# Minibinder variants against a probable DNA alkylation repair enzyme

The target was a probable DNA alkylation repair enzyme, or possibly one domain of it, from the thiotrophic gill symbiont of Bathymodiolus heckerae.

Target sequence: MVYQYQAGNQHEVFNYYINNLQAVNNWDLVDYSTPQIIGNYLFNYPAQLPILDDWGTSSNLWHRRIAIVSTFAFIKQANFEPTLRIGKLLLNDKEDLIHKALGWMLREIYKKNSNVCVAFLQENYAQLPRTTLRYAIERMQEDERLRYLKGVF

Starting binder: HHHHLSPEERARRERNAREFEQLARQLMDLMREAKRKGKAYVRNNPELRRRFKRIVRRMAEIMRQ

Predicted complex (target, then binder):
């Protein structure tokens, strides 16, 4: 891979980070650092974005969580497409940590653009894990939140 | 390409690159320490966790420039 400018250290850091992340073995540090390191790297090198799809379908729980959490960097820039694409890959995931991570990202989308979050919830309602739904709607007013819990939106 | 950068812009990019490299080494050292010491040590060491987050935040600031 050839850099277009003097950012060669970003590729080295990215590779070191992803190869050693499991050794950190602390979800607070992983959740904090993933959008910062992976997310900003992918924002600068969008040709590498397909790695998120590979991670989102991985048998490795760490990979699936970092796939969705790294998309937070894009949410902060009001680009929701990576989150929605990877979120669809994770709808049938069985791990509580994945249900919570997806719900967290959907809540962040709600804060930025509630219509985008709501459209995703409505389109995928039958497949959404209940924990994901509860996390995603946490910022709704009570009457709206209850409608989504009941599925009568 | 850098051939249209002002001297001031080139100097800033060089400083940022050196700082990023230093931060990267610090991050790698912390990740090795976390691996060697184990999960309980990391969980019970808020200073290590604060240093990790501080390094990561500054690296991300540079990456966004």
């Amino acid at each position: 891979m050839v850099y277009q400018y003097q950012a060669g250290n970003q590729h080295e850091v990215f590779n070191y980070y992803i190869n050693n992340l499991q050794a950190v073995n602390n979800w607070d540090l992983v959740d904090y650092s993933t959008p910062q390191i992976i997310g900003n790297y992918l924002f600068n090198y969008p040709a590498q974005l397909p790695i998120l799809d590979d991670w989102g379908t991985s048998s490795n729980l760490w990979h699936r969580r970092i796939a969705i959490v790294s998309t937070f960097a894009f949410i902060k820039q009001a680009n929701f497409e990576p989150t929605l694409r990877i979120g669809k890959l994770l709808l049938n995931d069985k791990e509580d940590l994945i249900h919570k991570a997806l719900g967290w990202m959907l809540r962040e989308i709600y804060k930025k653009n509630s219509n985008v979050c709501v459209a995703f919830l409505q389109e995928n309602y039958a497949q959404l894990p209940r924990t994901t739904l509860r996390y995603a709607i946490e910022r709704m007013q009570e009457d709206e939140r209850l409608r989504y819990l009941k599925g009568v939106f | 390409h850098h051939h249209h950068l002002s001297p001031e812009e080139r100097a800033r990019r060089e400083r940022n690159a050196r700082e990023f490299e230093q931060l990267a080494r610090q991050l790698m050292d912390l990740m090795r320490e976390a691996k060697r010491k184990g999960k309980a040590y990391v969980r019970n060491n808020p200073e290590l966790r604060r240093r990790f987050k501080r390094i990561v935040r500054r690296m991300a600031e540079i990456m966004r420039q």

All structures and binding outcomes here were predicted by computer, and none was measured.

1. Glu21 to Lys seemed to hurt predicted binding badly. In the binder's first helix, Glu21 had only grazed target Asn9, and the lysine grazed Asn9 and Tyr5 from a shifted pose. The charge reversal may have unsettled the docking, but such light contacts did not explain the loss. The starting design remained the parent, the best design so far.

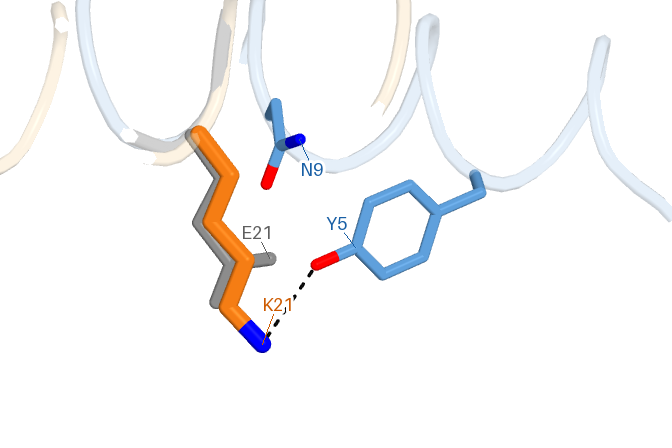
Binder Glu21 to Lys near target Tyr5 and Asn9, with the old side chain gray, the new one orange and target residues blue. Only one of the repeated predictions is pictured each time, with dashes for its possible hydrogen bonds; the text follows the consensus of the predictions, so the two can differ.

2. Predicted binding after Met31 to Phe remained comparable, and the parent stayed. Both side chains lay against target Tyr16, Tyr17, Asn20 and Val24, suggesting that this first-helix site accepted either a flexible or an aromatic hydrophobe.

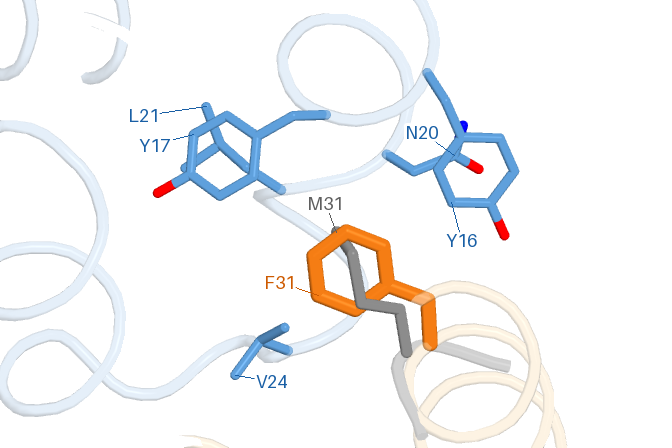
Binder Met31 to Phe beside target Tyr16, Tyr17, Asn20, Leu21 and Val24.

3. Modelling Phe20 to Lys suggested much poorer binding. The first-helix ring had covered target Asn9, Gln10 and Val13, whereas lysine only brushed Gln10, and binder Met28, Met63 and Arg64 each lost a contact too. A slender, charged chain probably could not replace the broad ring, and the mutation was dropped.

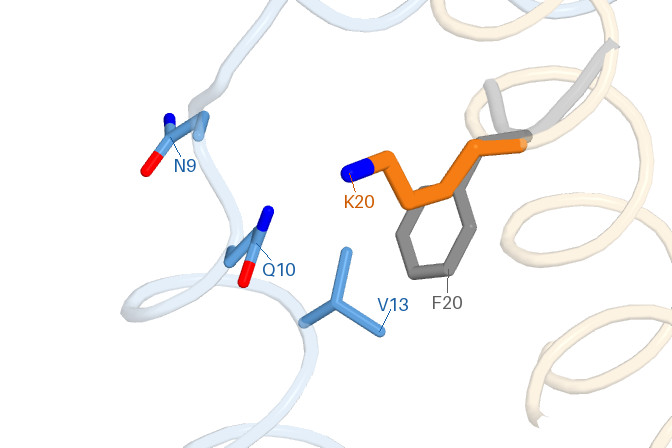
Binder Phe20 to Lys beside target Asn9, Gln10 and Val13.

4. In silico, the affinity of the Arg49 to Ala variant fell far below the parent's. Arg49, in the third helix, had rested on target Leu29, which alanine scarcely reached. The salt bridge from binder Lys53 to target Asp28 also vanished, so the long arginine may have supported this whole patch. It was retained.

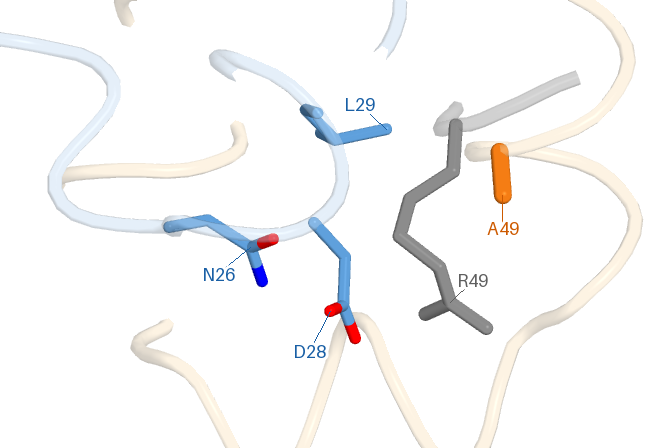
Binder Arg49 to Ala near target Asn26, Asp28 and Leu29.

5. The Lys53 to Trp variant was predicted to bind far more weakly than the parent and was discarded. From the third helix, lysine had paired its charge with target Asp28 and laid its carbon chain along Leu29 and Tyr32. Tryptophan could not form that salt bridge, and the variant could not be placed reliably on the target.

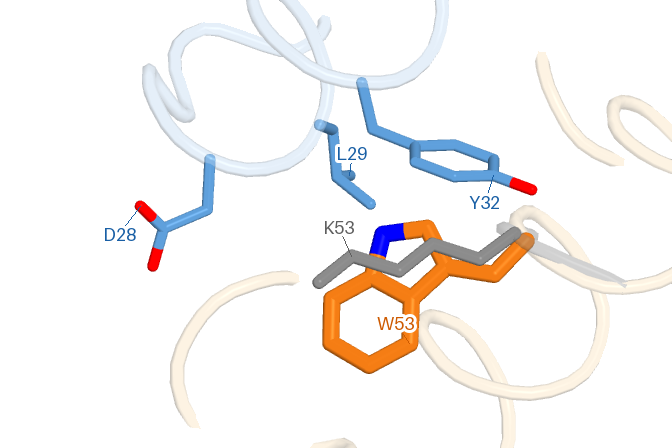
Binder Lys53 to Trp with target Asp28, Leu29 and Tyr32.

6. Ala60 to Lys appeared to do serious harm to predicted binding and was not kept. The third-helix alanine had sat against target Gln36, and with lysine no dependable binding arrangement emerged. There was probably too little room for a long, charged side chain.

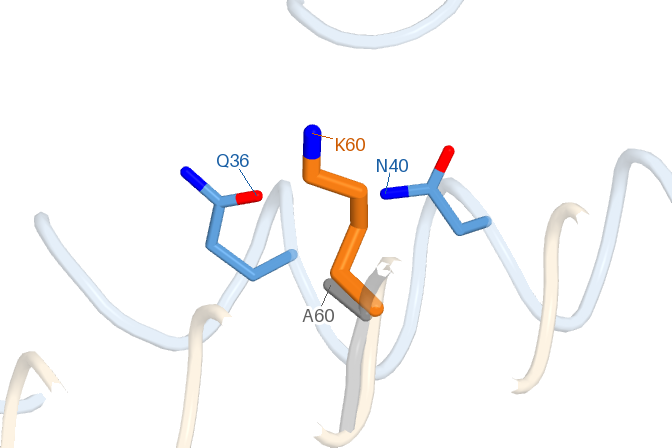
Binder Ala60 to Lys near target Gln36 and Asn40.

7. Computed binding improved after Leu48 to Phe, and this variant became the parent. Leu48, in the third helix, had made no steady target contact, while the larger ring just reached target Leu29. Binder Phe52 gained target Val24 and lost Ser33, and binder Met28 lost a backbone hydrogen bond with target Tyr16. Fuller hydrophobic packing around Val24 and Leu29 may have outweighed those losses.

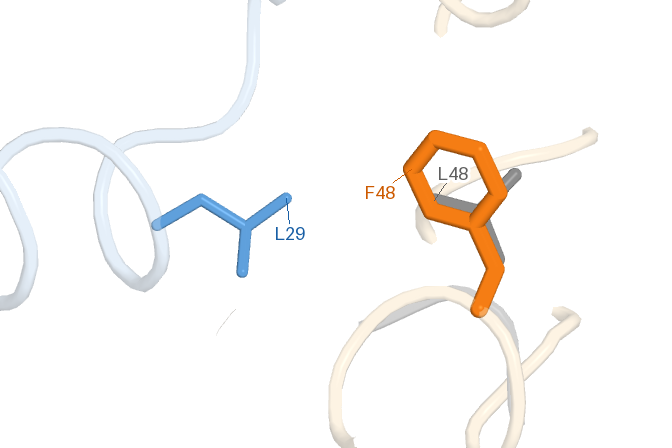
Binder Leu48 to Phe beside target Leu29.

8. The prediction for Lys53 to Glu pointed to much poorer binding, so lysine stayed. Glutamate kept the contact with target Tyr32 but lost Leu29 and the salt bridge to Asp28, whose negative charge it would be expected to repel. Together with the tryptophan variant, this suggested a need for positive charge here.

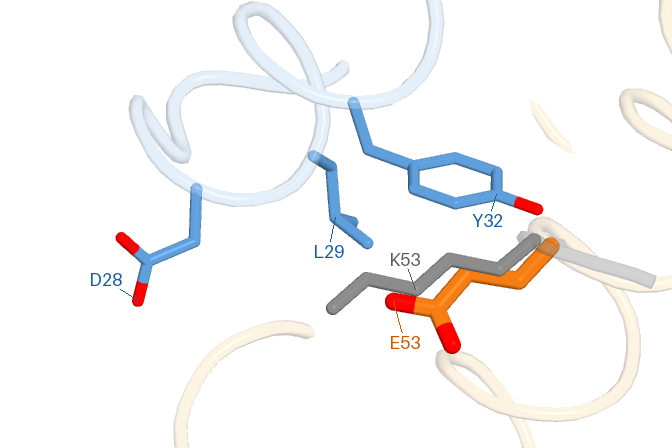
Binder Lys53 to Glu with target Asp28, Leu29 and Tyr32.

9. In silico, the Ala60 to Gly variant's affinity rose above the parent's, and it became the new parent, carrying Phe48 as well. Alanine had pressed on target Gln36, while glycine only skimmed Gln36 and Asn40. Glycine usually costs helix stability, but removing the methyl group may have eased a tight fit, consistent with the result for lysine here.

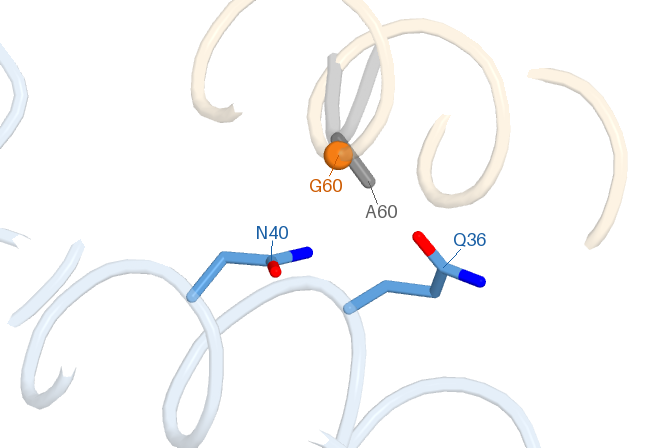
Binder Ala60 to Gly near target Gln36 and Asn40.

10. Met31 to Phe, repeated on the new parent, was predicted to bind about as well as that parent and was not adopted. The ring kept methionine's four target partners and added Leu21, while binder Met28 lost target Val13. The two changes may have offset each other.

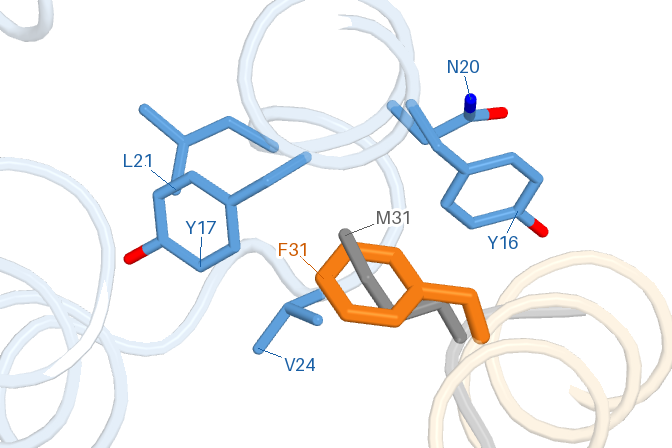
Binder Met31 to Phe among target Tyr16, Tyr17, Asn20, Leu21 and Val24.

11. Arg57 to Lys seemed to do little to predicted binding, and the parent stood. Both long, positive side chains reached from the third helix to lie against target Tyr32, so arginine's guanidinium group appeared dispensable.

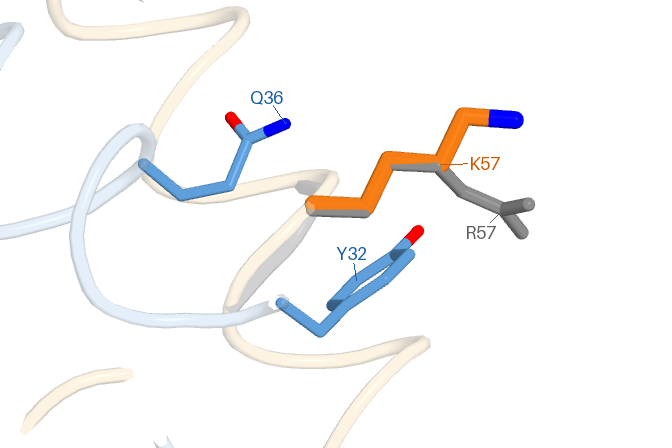
Binder Arg57 to Lys near target Tyr32 and Gln36.

12. Modelled binding deteriorated sharply after Met59 to Trp, which was rejected. Like methionine, the third-helix tryptophan contacted target Val13 and Ile37. Despite some gains elsewhere, however, binder Phe20 lost target Val13, binder Lys39 lost target Asn25, and binder Phe52 lost target Val24. The rigid double ring may have been too bulky to let its neighbours settle.

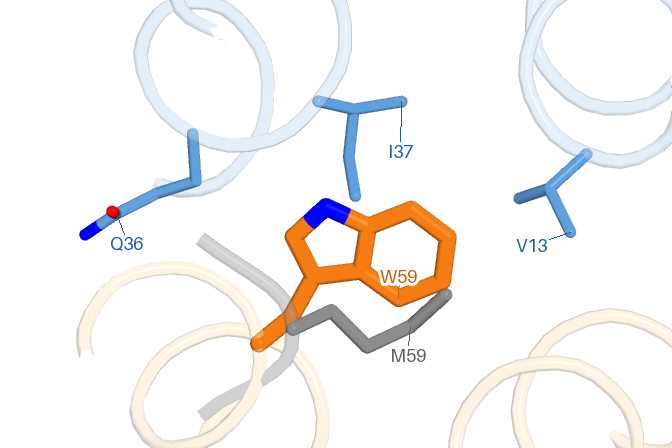
Binder Met59 to Trp beside target Val13, Gln36 and Ile37.

13. Modelling Ala24 to Val suggested essentially unchanged binding, so alanine remained. The larger first-helix side chain turned a faint contact with target Val13 into a firm one, but binder Met28 lost its own contact with Val13. One hydrophobic contact apparently replaced another.

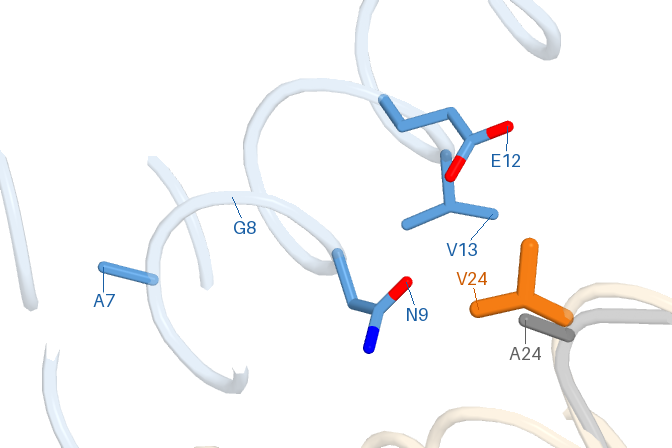
Binder Ala24 to Val near target Asn9, Glu12 and Val13.

14. The computed affinity of the Met28 to Asp variant was on par with the parent's, and the mutation was not carried forward. Methionine had stretched from the first helix across target Glu12, Val13 and Tyr16. The shorter aspartate kept only Tyr16, but its side chain formed a hydrogen bond there, which may have made up for the lost packing.

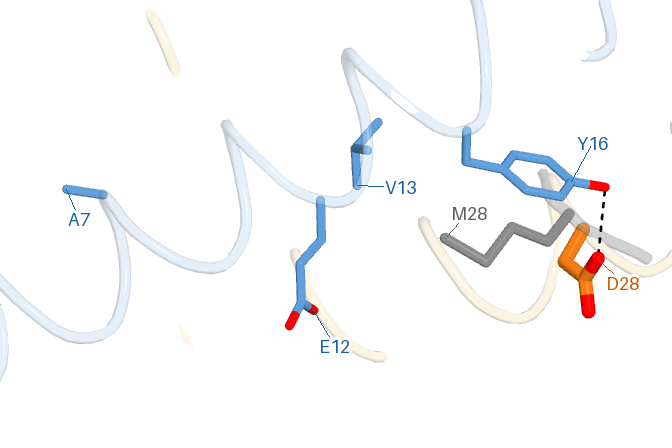
Binder Met28 to Asp near target Glu12, Val13 and Tyr16.

15. Against the parent, the Ala34 to Glu variant was predicted to bind far more weakly and was set aside. The first-helix alanine had lightly met target Ala23 and Val24. Glutamate pressed against both and hydrogen-bonded to target Asn26 and the backbone of Asn25, while binder Arg49 left target Leu29 for a salt bridge with Asp28. Burying a charge and pulling Arg49 off Leu29 may have cost more than the new bonds returned.

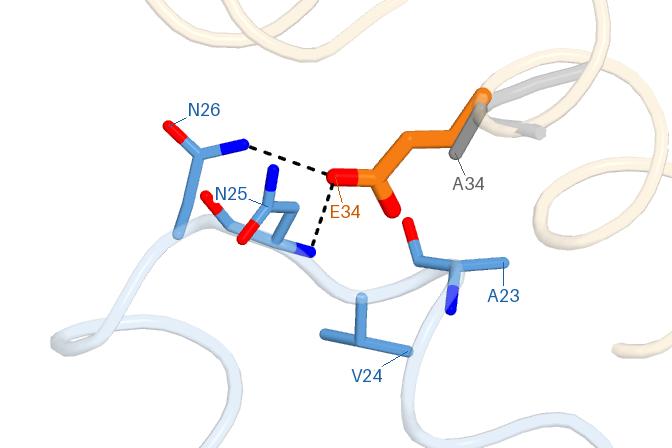
Binder Ala34 to Glu beside target Ala23, Val24, Asn25 and Asn26.

16. Arg32 to Glu appeared to make little difference to predicted binding, and the parent was kept. The first-helix arginine had grazed target Tyr16, whereas glutamate lay against it and formed a hydrogen bond. Binder Met28 and Lys35 also gained hydrogen bonds, with target Tyr16 and Asn20 respectively. These may have done little more than replace bonds to water.

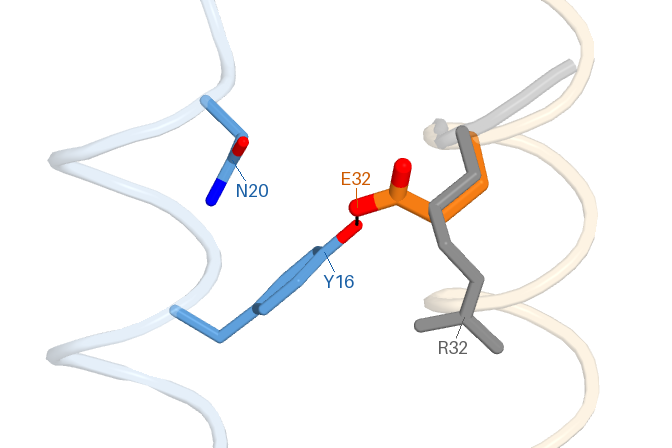
Binder Arg32 to Glu near target Tyr16 and Asn20.

17. Predicted binding after Phe20 to Tyr stayed comparable, so phenylalanine remained. Tyrosine preserved the contacts with target Asn9, Gln10 and Val13 that lysine had largely given up. The ring seemed to be what mattered, with the hydroxyl merely tolerated.

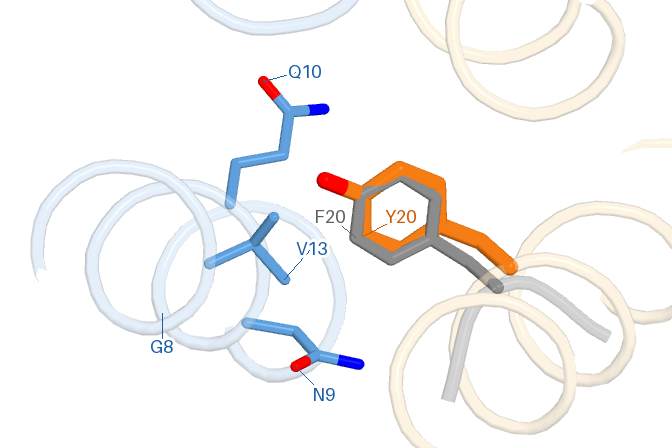
Binder Phe20 to Tyr beside target Asn9, Gln10 and Val13.

18. The prediction for Arg57 to Asn indicated about the same binding, and the parent stood. The short, neutral asparagine only brushed target Tyr32 and Gln36, giving up arginine's firmer contact with Tyr32. Neither length nor positive charge seemed necessary here.

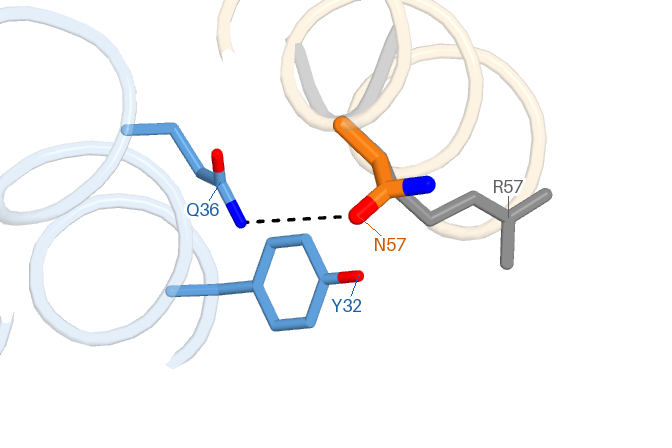
Binder Arg57 to Asn near target Tyr32 and Gln36.

The best design overall was variant 9, which combined Leu48 to Phe with Ala60 to Gly. It was predicted to bind far better than the starting design, with a confidently modelled interface.

Final binder: HHHHLSPEERARRERNAREFEQLARQLMDLMREAKRKGKAYVRNNPEFRRRFKRIVRRMGEIMRQ

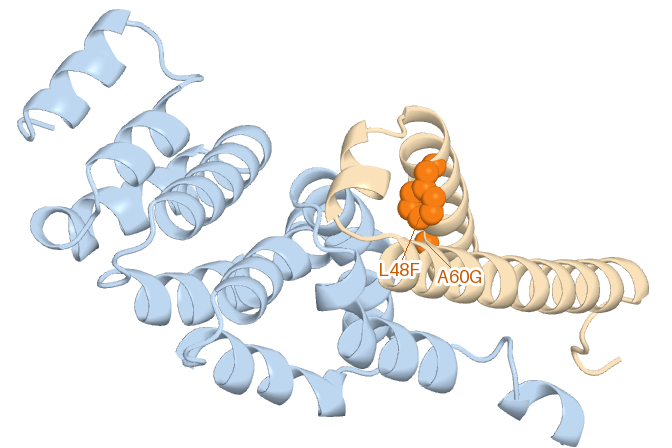
The final complex, with the target pale blue, the binder pale orange and the side chains that differ from the start shown as orange spheres.

The predictions favored a binder whose first and third helices laid hydrophobic side chains across the target's helical face. On the first helix, they favored an aromatic ring at position 20, against target Asn9, Gln10 and Val13, and Met or Phe at 31, against target Tyr16, Tyr17 and Val24. On the third, they favored Phe48 and Arg49 around target Leu29, Lys53 paired with target Asp28, Met59 against target Val13 and Ile37, and glycine at 60, facing target Gln36. Binder Phe52, Val56, Met63 and Arg64 also carried the modelled interface but were never varied, while positions 24, 28, 32 and 57 tolerated the replacements tried.

The predictions disfavored lysine at binder positions 20 and 21, shortening Arg49, removing the positive charge at 53, tryptophan at 59, and long, charged side chains in place of the small ones at 34 and 60. Added hydrogen bonds did not by themselves improve predicted binding.